The target was a polyketide cyclase from Amycolatopsis. Its binding site spread across several strands and neighboring loops, mixing hydrophobic side chains with charged ones.

Target sequence: MTVFLAGPGVTLTLTDLDASEGDLVYFTARAEGNGLAASASVMTLHGDGLGPFTAGLERDFRGWSGERVWQSARADLGLRATHHGRAVELAWTLQGREPIHDETRPWAVTVRTFVTPGEELRTFGAEVAEFLAT

Starting minibinder, 75 residues in four helices: SREEQIEAFVGAFTDKEAVDVAKKLFKRFLKKNKGHPDSPKWKEAKALWEQVQKAEKEGDPDVKDLVVELMLVVI

In silico complex, binder last:
């Protein structure tokens, strides 16, 4: 199962879900595009509420003010969602990590993907829920 | 916050389940960082793991709080 999102000149993919450790759920986030290729291994504590977070976005498809923010427990992946009226911006931040030097992240990448507030946002929420249920 | 996420996660476990998860995370941390045994973070993780083990042996009611502290260091 793969979650796929696109923006101008960029794609974001969530893939390779690994729930073999039960309560520790891992997956890969991959950003690709115009001279960009980055991936992060994302560790979550039972998904860190990403499913409920995206379900909340689709419930509020008519609009919200400001940013809604989600982050995995160790910040491997972050999502900021902004409703622009005719599009929902999903800004994904991927971060590298060295556990022994966790005050310093060796790199971070933010990519912006977009969905329409109706069908595409609903599809996105459903795909995230299905992905994390695998 | 990160601490709140970890507390909620650990709060869903029995003491034994929490210690089992802590052990897995500690072993993963040691494997990933085996070249740095003198680092402050390595020493802190090892000390916290020893406290978790002692708390489990003694039936200490604070064992899950120690697991949270360990997780803040190793994840």
């Amino acid at each position: 199962m793969t979650v796929f999102l696109a923006g101008p000149g960029v794609t974001l993919t969530l893939t390779d879900l690994d729930a073999s450790e039960g309560d520790l759920v891992y997956f890969t986030a991959r950003a690709e595009g115009n001279g960009l290729a980055a991936s992060a291994s994302v560790m979550t504590l039972h998904g860190d509420g990403l499913g409920p977070f995206t379900a909340g976005l689709e419930r509020d498809f008519r609009g919200w003010s400001g940013e809604r923010v989600w982050q995995s427990a160790r910040a491997d992946l972050g999502l900021r969602a902004t409703h622009h009226g005719r599009a929902v911006e999903l800004a994904w931040t991927l971060q590298g990590r060295e556990p022994i030097h966790d005050e310093t992240r060796p790199w971070a990448v933010t990519v912006r993907t977009f969905v329409t507030p109706g069908e595409e946002l609903r599809t996105f929420g459903a795909e995230v829920a299905e992905f994390l249920a695998t | 916050s990160r601490e709140e996420q970890i507390e909620a996660f650990v709060g869903a476990f029995t003491d034994k389940e929490a210690v089992d998860v802590a052990k897995k995370l500690f072993k993963r941390f040691l494997k990933k960082n085996k070249g740095h045994p003198d680092s402050p973070k390595w020493k802190e993780a090892k000390a916290l793991w020893e406290q978790v083990q002692k708390a489990e042996k003694e039936g200490d009611p604070d064992v899950k709080d120690l697991v949270v502290e360990l997780m803040l260091v190793v994840i």

The target's strands presented L24, Y26, M43 and L45, while its loops supplied acidic E21 and D23, basic R74 and R97, and a hydrophobic pair, P99 and I100. All structures and binding outcomes described here were predicted by computer, not measured. Each mutant was built on the best design so far, called the template.

The first mutant changed R to K at position 2, in helix 1, where the arginine lay near the like charge of target R97. Its binding was expected to be weaker than the template's. No reliable bound arrangement emerged, and the contacts did not explain why so conservative a change mattered.

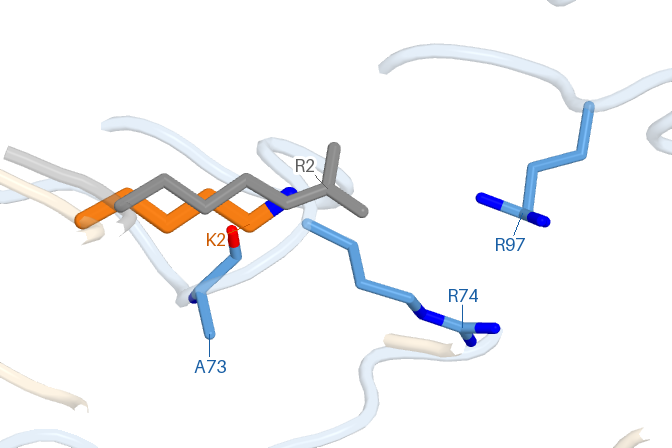
R to K at position 2 near target A73, R74 and R97, with the old side chain gray, the new one orange and target residues blue. In every panel, a dashed line is a polar contact in that particular model; the discussion ignores those that don't recur across predictions.

In helix 2, E to R at position 17 replaced a glutamate that had no steady partner on the target. The modelled interface bound better, and this mutant became the template. R17 formed a salt bridge with target D23, so the charge reversal probably suited this acidic loop. Binder V21 also gained contact with target D23 and L24, and binder K24 with the backbone of target E21, while binder M71 left target L45.

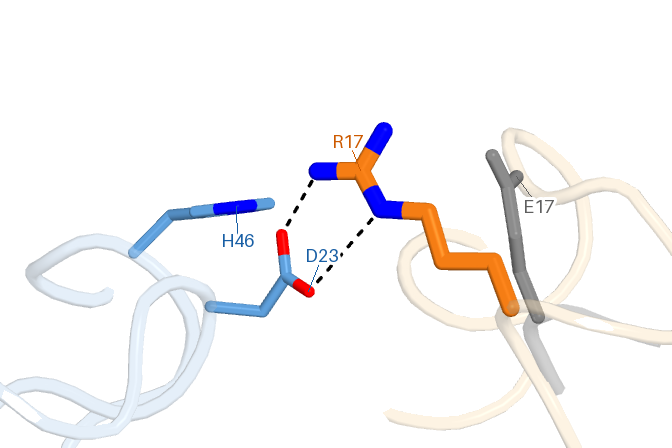
E to R at position 17, with target D23 and H46.

R to A at position 17 was paired with N to H at position 33. The arginine had bridged to target D23; the asparagine, also in helix 2, had rested against target P99 and I100 and hydrogen-bonded to the latter's backbone. This binder was predicted to underperform the template badly. It could not be placed with confidence. Losing the salt bridge plausibly contributed, but the two effects were inseparable.

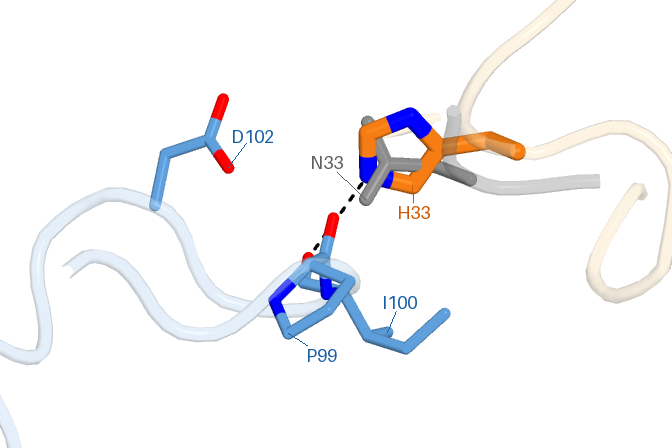
N to H at position 33, with target P99, I100 and D102.

Helix 1 then received R to Y at position 2 and Q to M at position 5. Both original residues had grazed target A73, and the glutamine also brushed L45, D48, Q71 and S72. Carrying both mutations, the binder was predicted to bind worse. The new side chains settled against target A73, the tyrosine also against R74, but helix 2 lost contacts with target E21, L24 and P99, perhaps outweighing the gains.

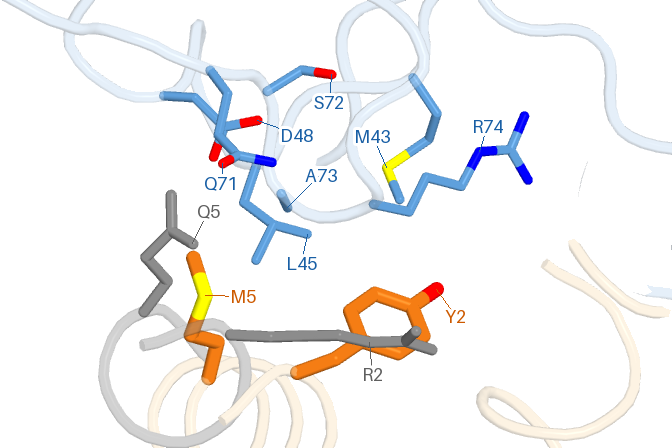
R to Y at position 2 and Q to M at position 5, with target Q71, A73 and R74.

Another mutant combined F to L at position 9 with R to W at position 28. The phenylalanine, in helix 1, had touched target D23, L24, L45 and H46; the arginine, in helix 2, had formed a salt bridge with target E21 and a hydrogen bond with Y26. Binding was expected to be far weaker. No dependable complex emerged, and either the lost ring or the lost polar bonds could have been responsible.

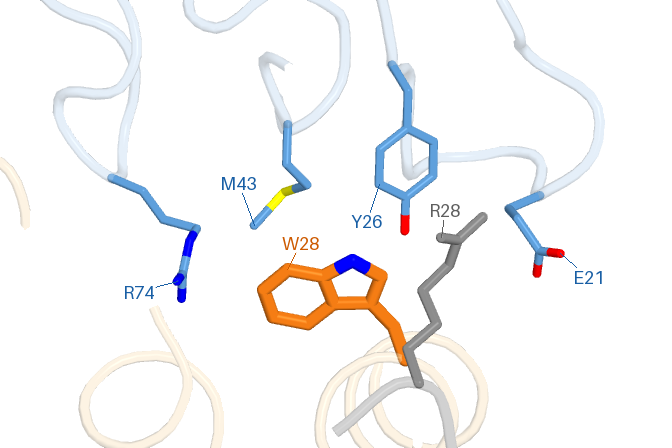
R to W at position 28, with target E21 and Y26.

I to F at position 6, in helix 1, accompanied L to F at position 25, in helix 2. The isoleucine had skimmed target L45, and the leucine had leaned on target L24. The computed interface bound far worse. Its geometry was uncertain, possibly because one or both rings were too bulky for these leucine contacts.

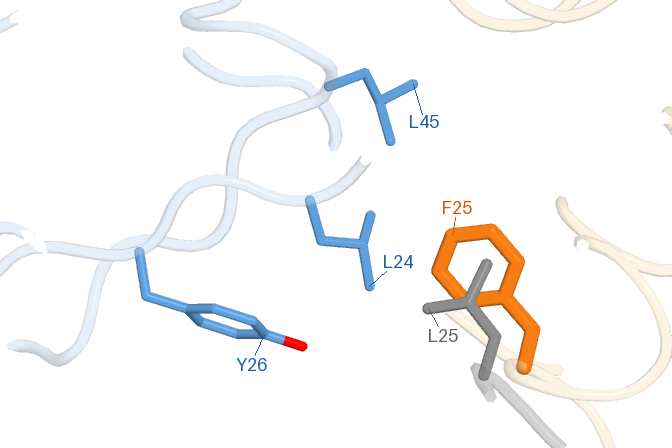
L to F at position 25, with target L24, Y26 and L45.

R to K at position 2 recurred, now on the template containing R17, where binder R2 only grazed target A73. This mutant outperformed the template in predicted binding and replaced it. The lysine made the same faint contact, leaving the gain unexplained. The same mutation had thus gone opposite ways in two backgrounds.

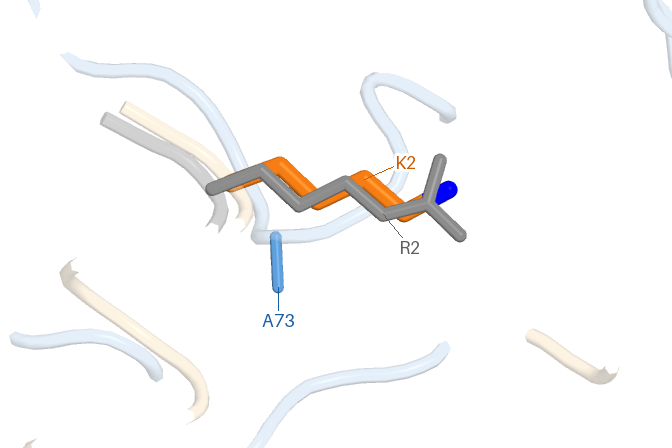
R to K at position 2, with target A73.

F to L at position 9 was next made alone, replacing the ring that lay against target D23, L24 and L45. With leucine there, the binder was predicted to bind far worse. It had no reliable placement, suggesting that hydrophobicity alone was insufficient and that the broad aromatic face was needed to span these residues.

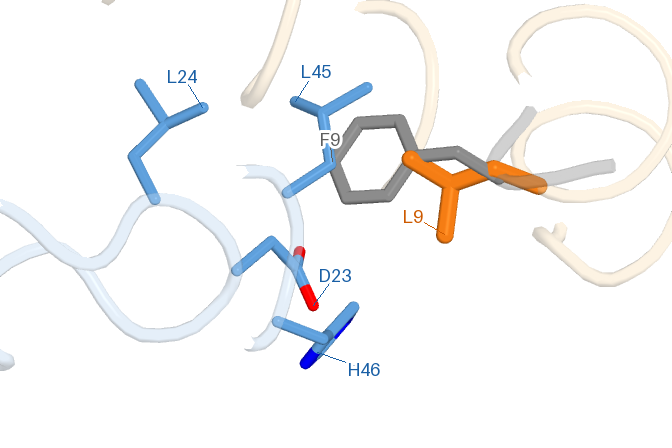
F to L at position 9, with target D23, L24, L45 and H46.

K to Y at position 2 exchanged the lysine that brushed target A73. Expected binding was much weaker than the template's. The tyrosine lay against target A73 and R74, but hydrogen bonds to target Q71 and Y26 disappeared, as did the contact between binder V21 and target L24. As in the earlier tyrosine mutant, local packing seemed to come at the expense of the wider fit.

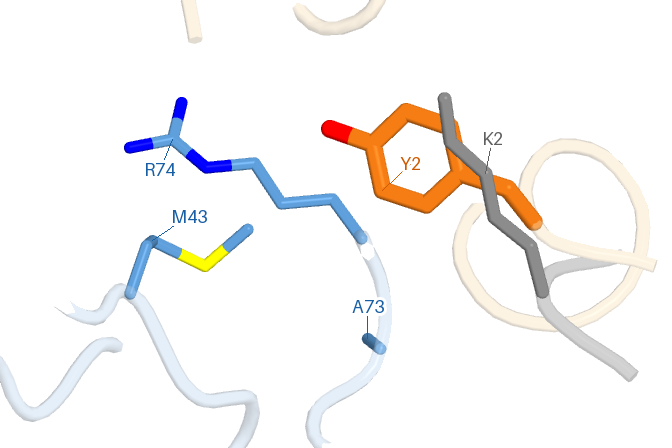
K to Y at position 2, with target A73 and R74.

I to F at position 6 was then combined with V to I at position 21, in helix 2. In this template the isoleucine contacted target L45, and the valine target D23 and L24. The modelled interface bound far worse. No trustworthy arrangement was found; both mutations added bulk, so crowding at either site was plausible.

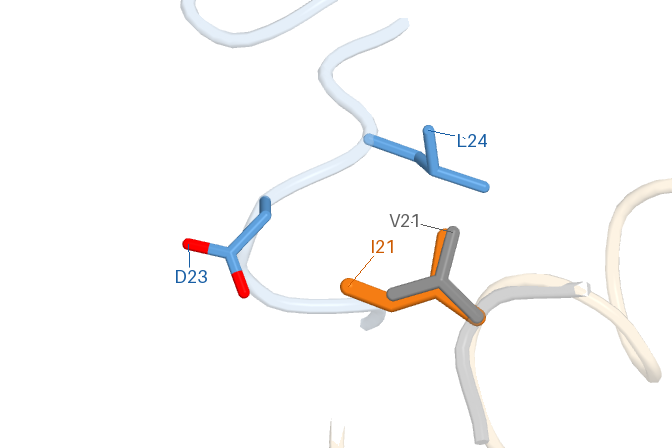
V to I at position 21, with target D23 and L24.

L to W at position 25 altered the leucine resting on target L24. This binder fell far short of the template in predicted binding. Its placement was unresolved, as with the earlier mutant bearing phenylalanine here, which suggested little room for an aromatic ring.

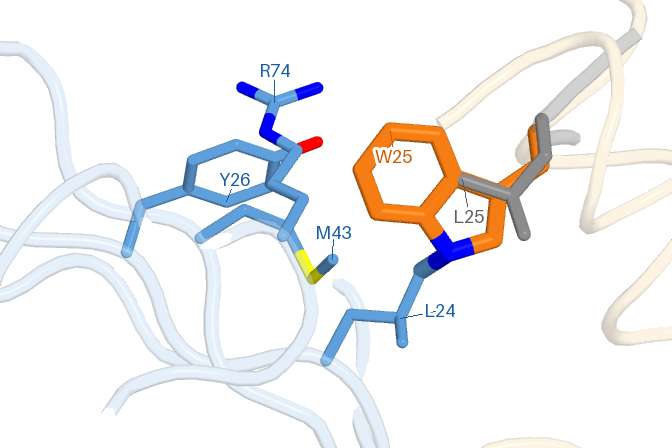
L to W at position 25, with target L24, Y26 and M43.

R to N at position 17 came with W to L at position 42, in helix 3. The arginine had paired with target D23, while the tryptophan only skimmed target I100. Carrying these mutations, the binder was predicted to bind worse. Neither new residue held a steady target contact. The missing salt bridge was a likely cause, although removing the tryptophan may also have mattered.

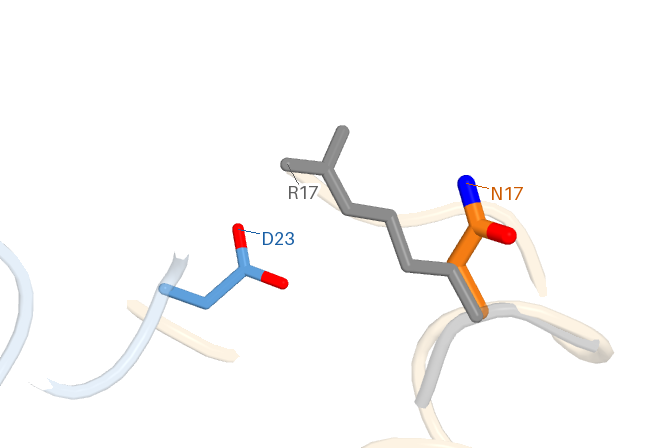
R to N at position 17, with target D23.

K to Y at position 24, in helix 2, replaced a lysine in light contact with target E21. Binding was expected to be far weaker. The complex could not be modelled confidently; a rigid, neutral ring probably suited this acidic edge less than a flexible, positive chain.

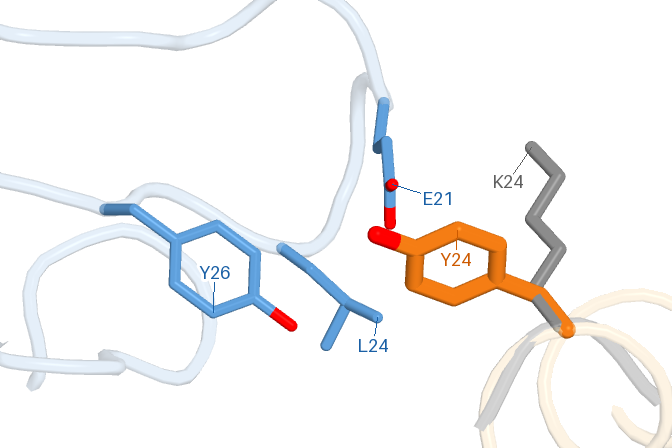
K to Y at position 24, overlaid on the template's pose, with target E21, L24 and Y26.

N to T at position 33 changed a residue lying against target I100. The computed interface bound about as well as before, and the template was retained. Threonine touched both P99 and I100 of the target, while binder Q5 lost its hydrogen bond to target Q71. Another small polar residue apparently served here.

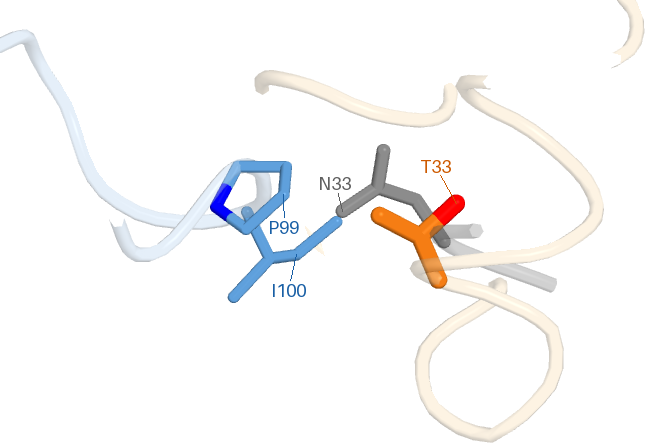
N to T at position 33, with target P99 and I100.

V to Y at position 21 replaced the valine nestled against target D23 and L24. The mutant was predicted to underperform the template by a wide margin. No convincing bound structure emerged, consistent with a space too tight for tyrosine.

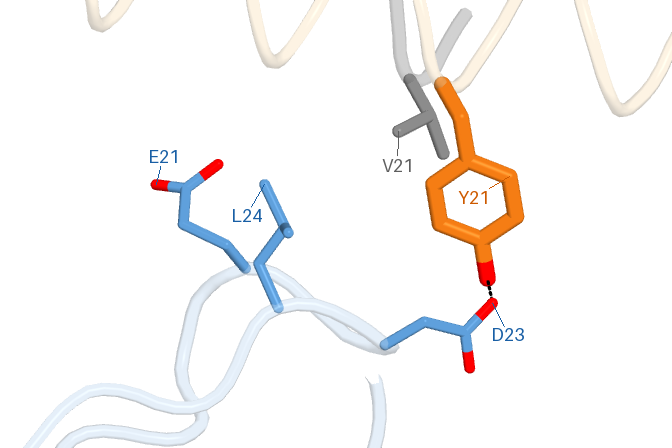
V to Y at position 21, with target E21, D23 and L24.

R to I at position 28 exchanged the arginine that bonded to target E21 and Y26. With isoleucine, the binder was predicted to bind worse. The new side chain merely grazed target Y26, and binder K41 switched its salt bridge from target D102 to E103. The decline probably reflected polar bonds that a short hydrocarbon could not supply.

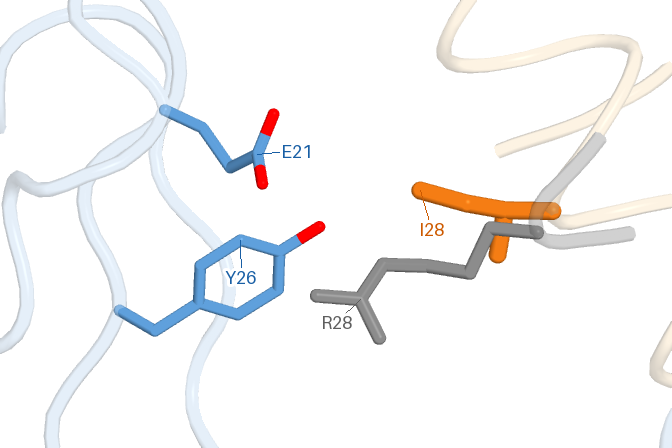
R to I at position 28, with target E21 and Y26.

K to A at position 32, in helix 2, removed a positive charge near target R74. Expected binding was on par with the template's, and the mutation was not kept. Alanine lightly touched target P99, and binder Q5 lost its hydrogen bond to target Q71. Any relief of repulsion appeared small or was offset.

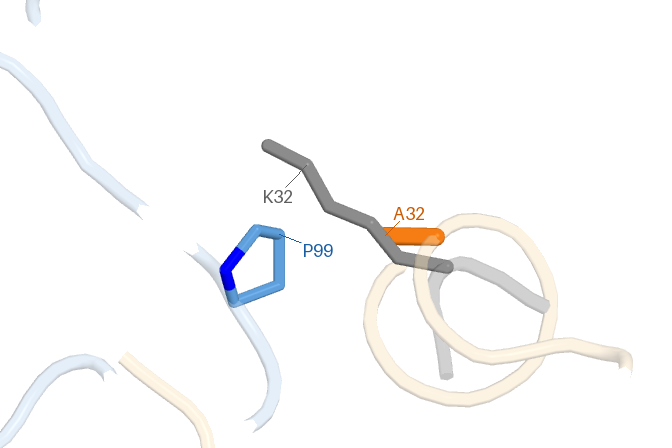
K to A at position 32, with target P99.

F to L at position 13, in the loop after helix 1, was paired with V to S at position 21. Both original residues had contacted target D23, and the valine also L24. The modelled interface bound far better, and this mutant became the template. L13 kept the contact with target D23 and S21 that with target L24, while binder K24 and I75 gained packing against target E21 and R74, respectively. Smaller side chains may have let the binder sit closer, though neither mutation could be credited alone.

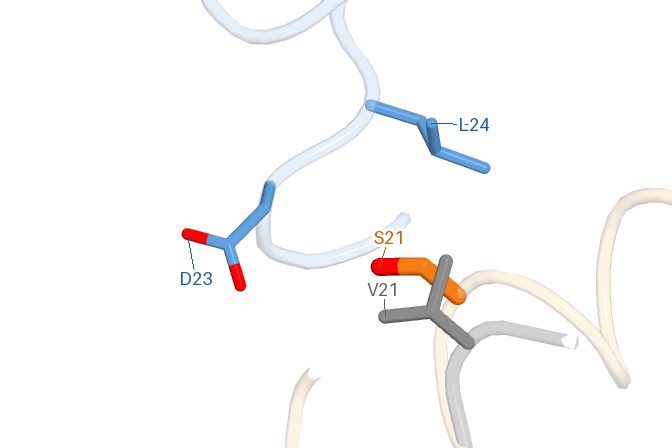
V to S at position 21, with target D23 and L24.

K to F at position 24 replaced a lysine that now lay along target E21 and hydrogen-bonded to its backbone. This binder trailed the template greatly in predicted binding. It adopted a different pose, with the phenylalanine against target H46. Together with the tyrosine result, this suggested that the lysine helped align helix 2 with the acidic loop.

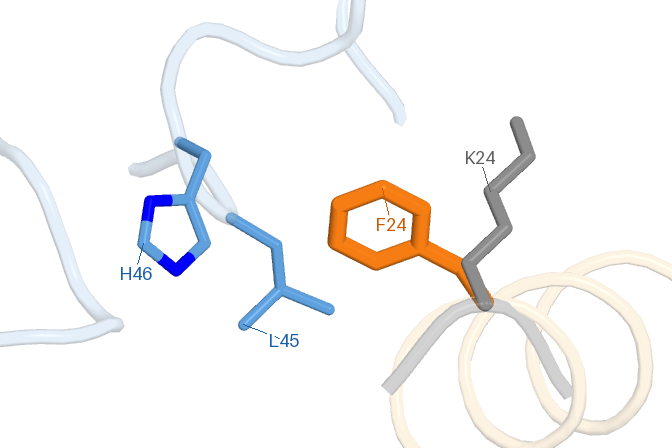
K to F at position 24, with the template overlaid on the mutant's pose beside target L45 and H46.

The best design overall carried R to K at position 2, F to L at position 13, E to R at position 17 and V to S at position 21. It was predicted to bind far better than the starting design, through a confidently modelled interface.

Final sequence: SKEEQIEAFVGALTDKRAVDSAKKLFKRFLKKNKGHPDSPKWKEAKALWEQVQKAEKEGDPDVKDLVVELMLVVI

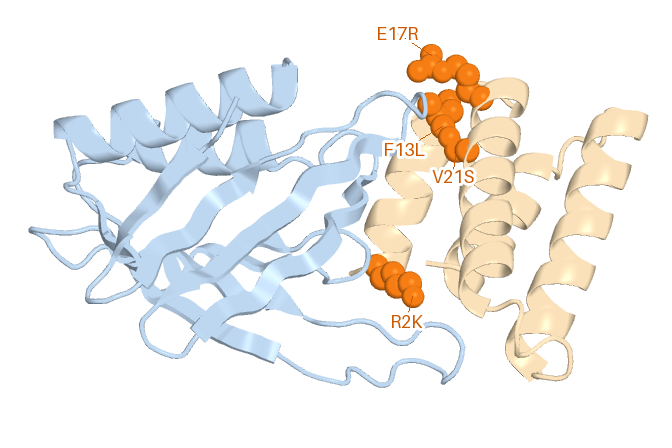
The whole final complex, with the target pale blue, the binder pale orange and side chains that differ from the start as orange spheres.

The predictions favored a binder that met the target's acidic loop with long, positive side chains: R17 for target D23, K24 for target E21, and R28 for target E21 and Y26. Beside these, they favored aromatic F9 across target L24 and L45, aliphatic L25 against target L24, and the smaller pairing of L13 with S21. Binder F29, N33, H36, S39 and K41 surrounded target I100, with threonine tolerated at position 33, while binder M71 and I75, never varied, covered target L45 and M43.

At binder position 2, lysine was preferred only once R17 was present. The predictions argued against tyrosine there, aromatic rings at positions 21, 24 and 25, leucine at position 9, and mutants lacking the arginine at 17 or 28. On this surface, complementary charge and modest side-chain size generally fared better than added bulk.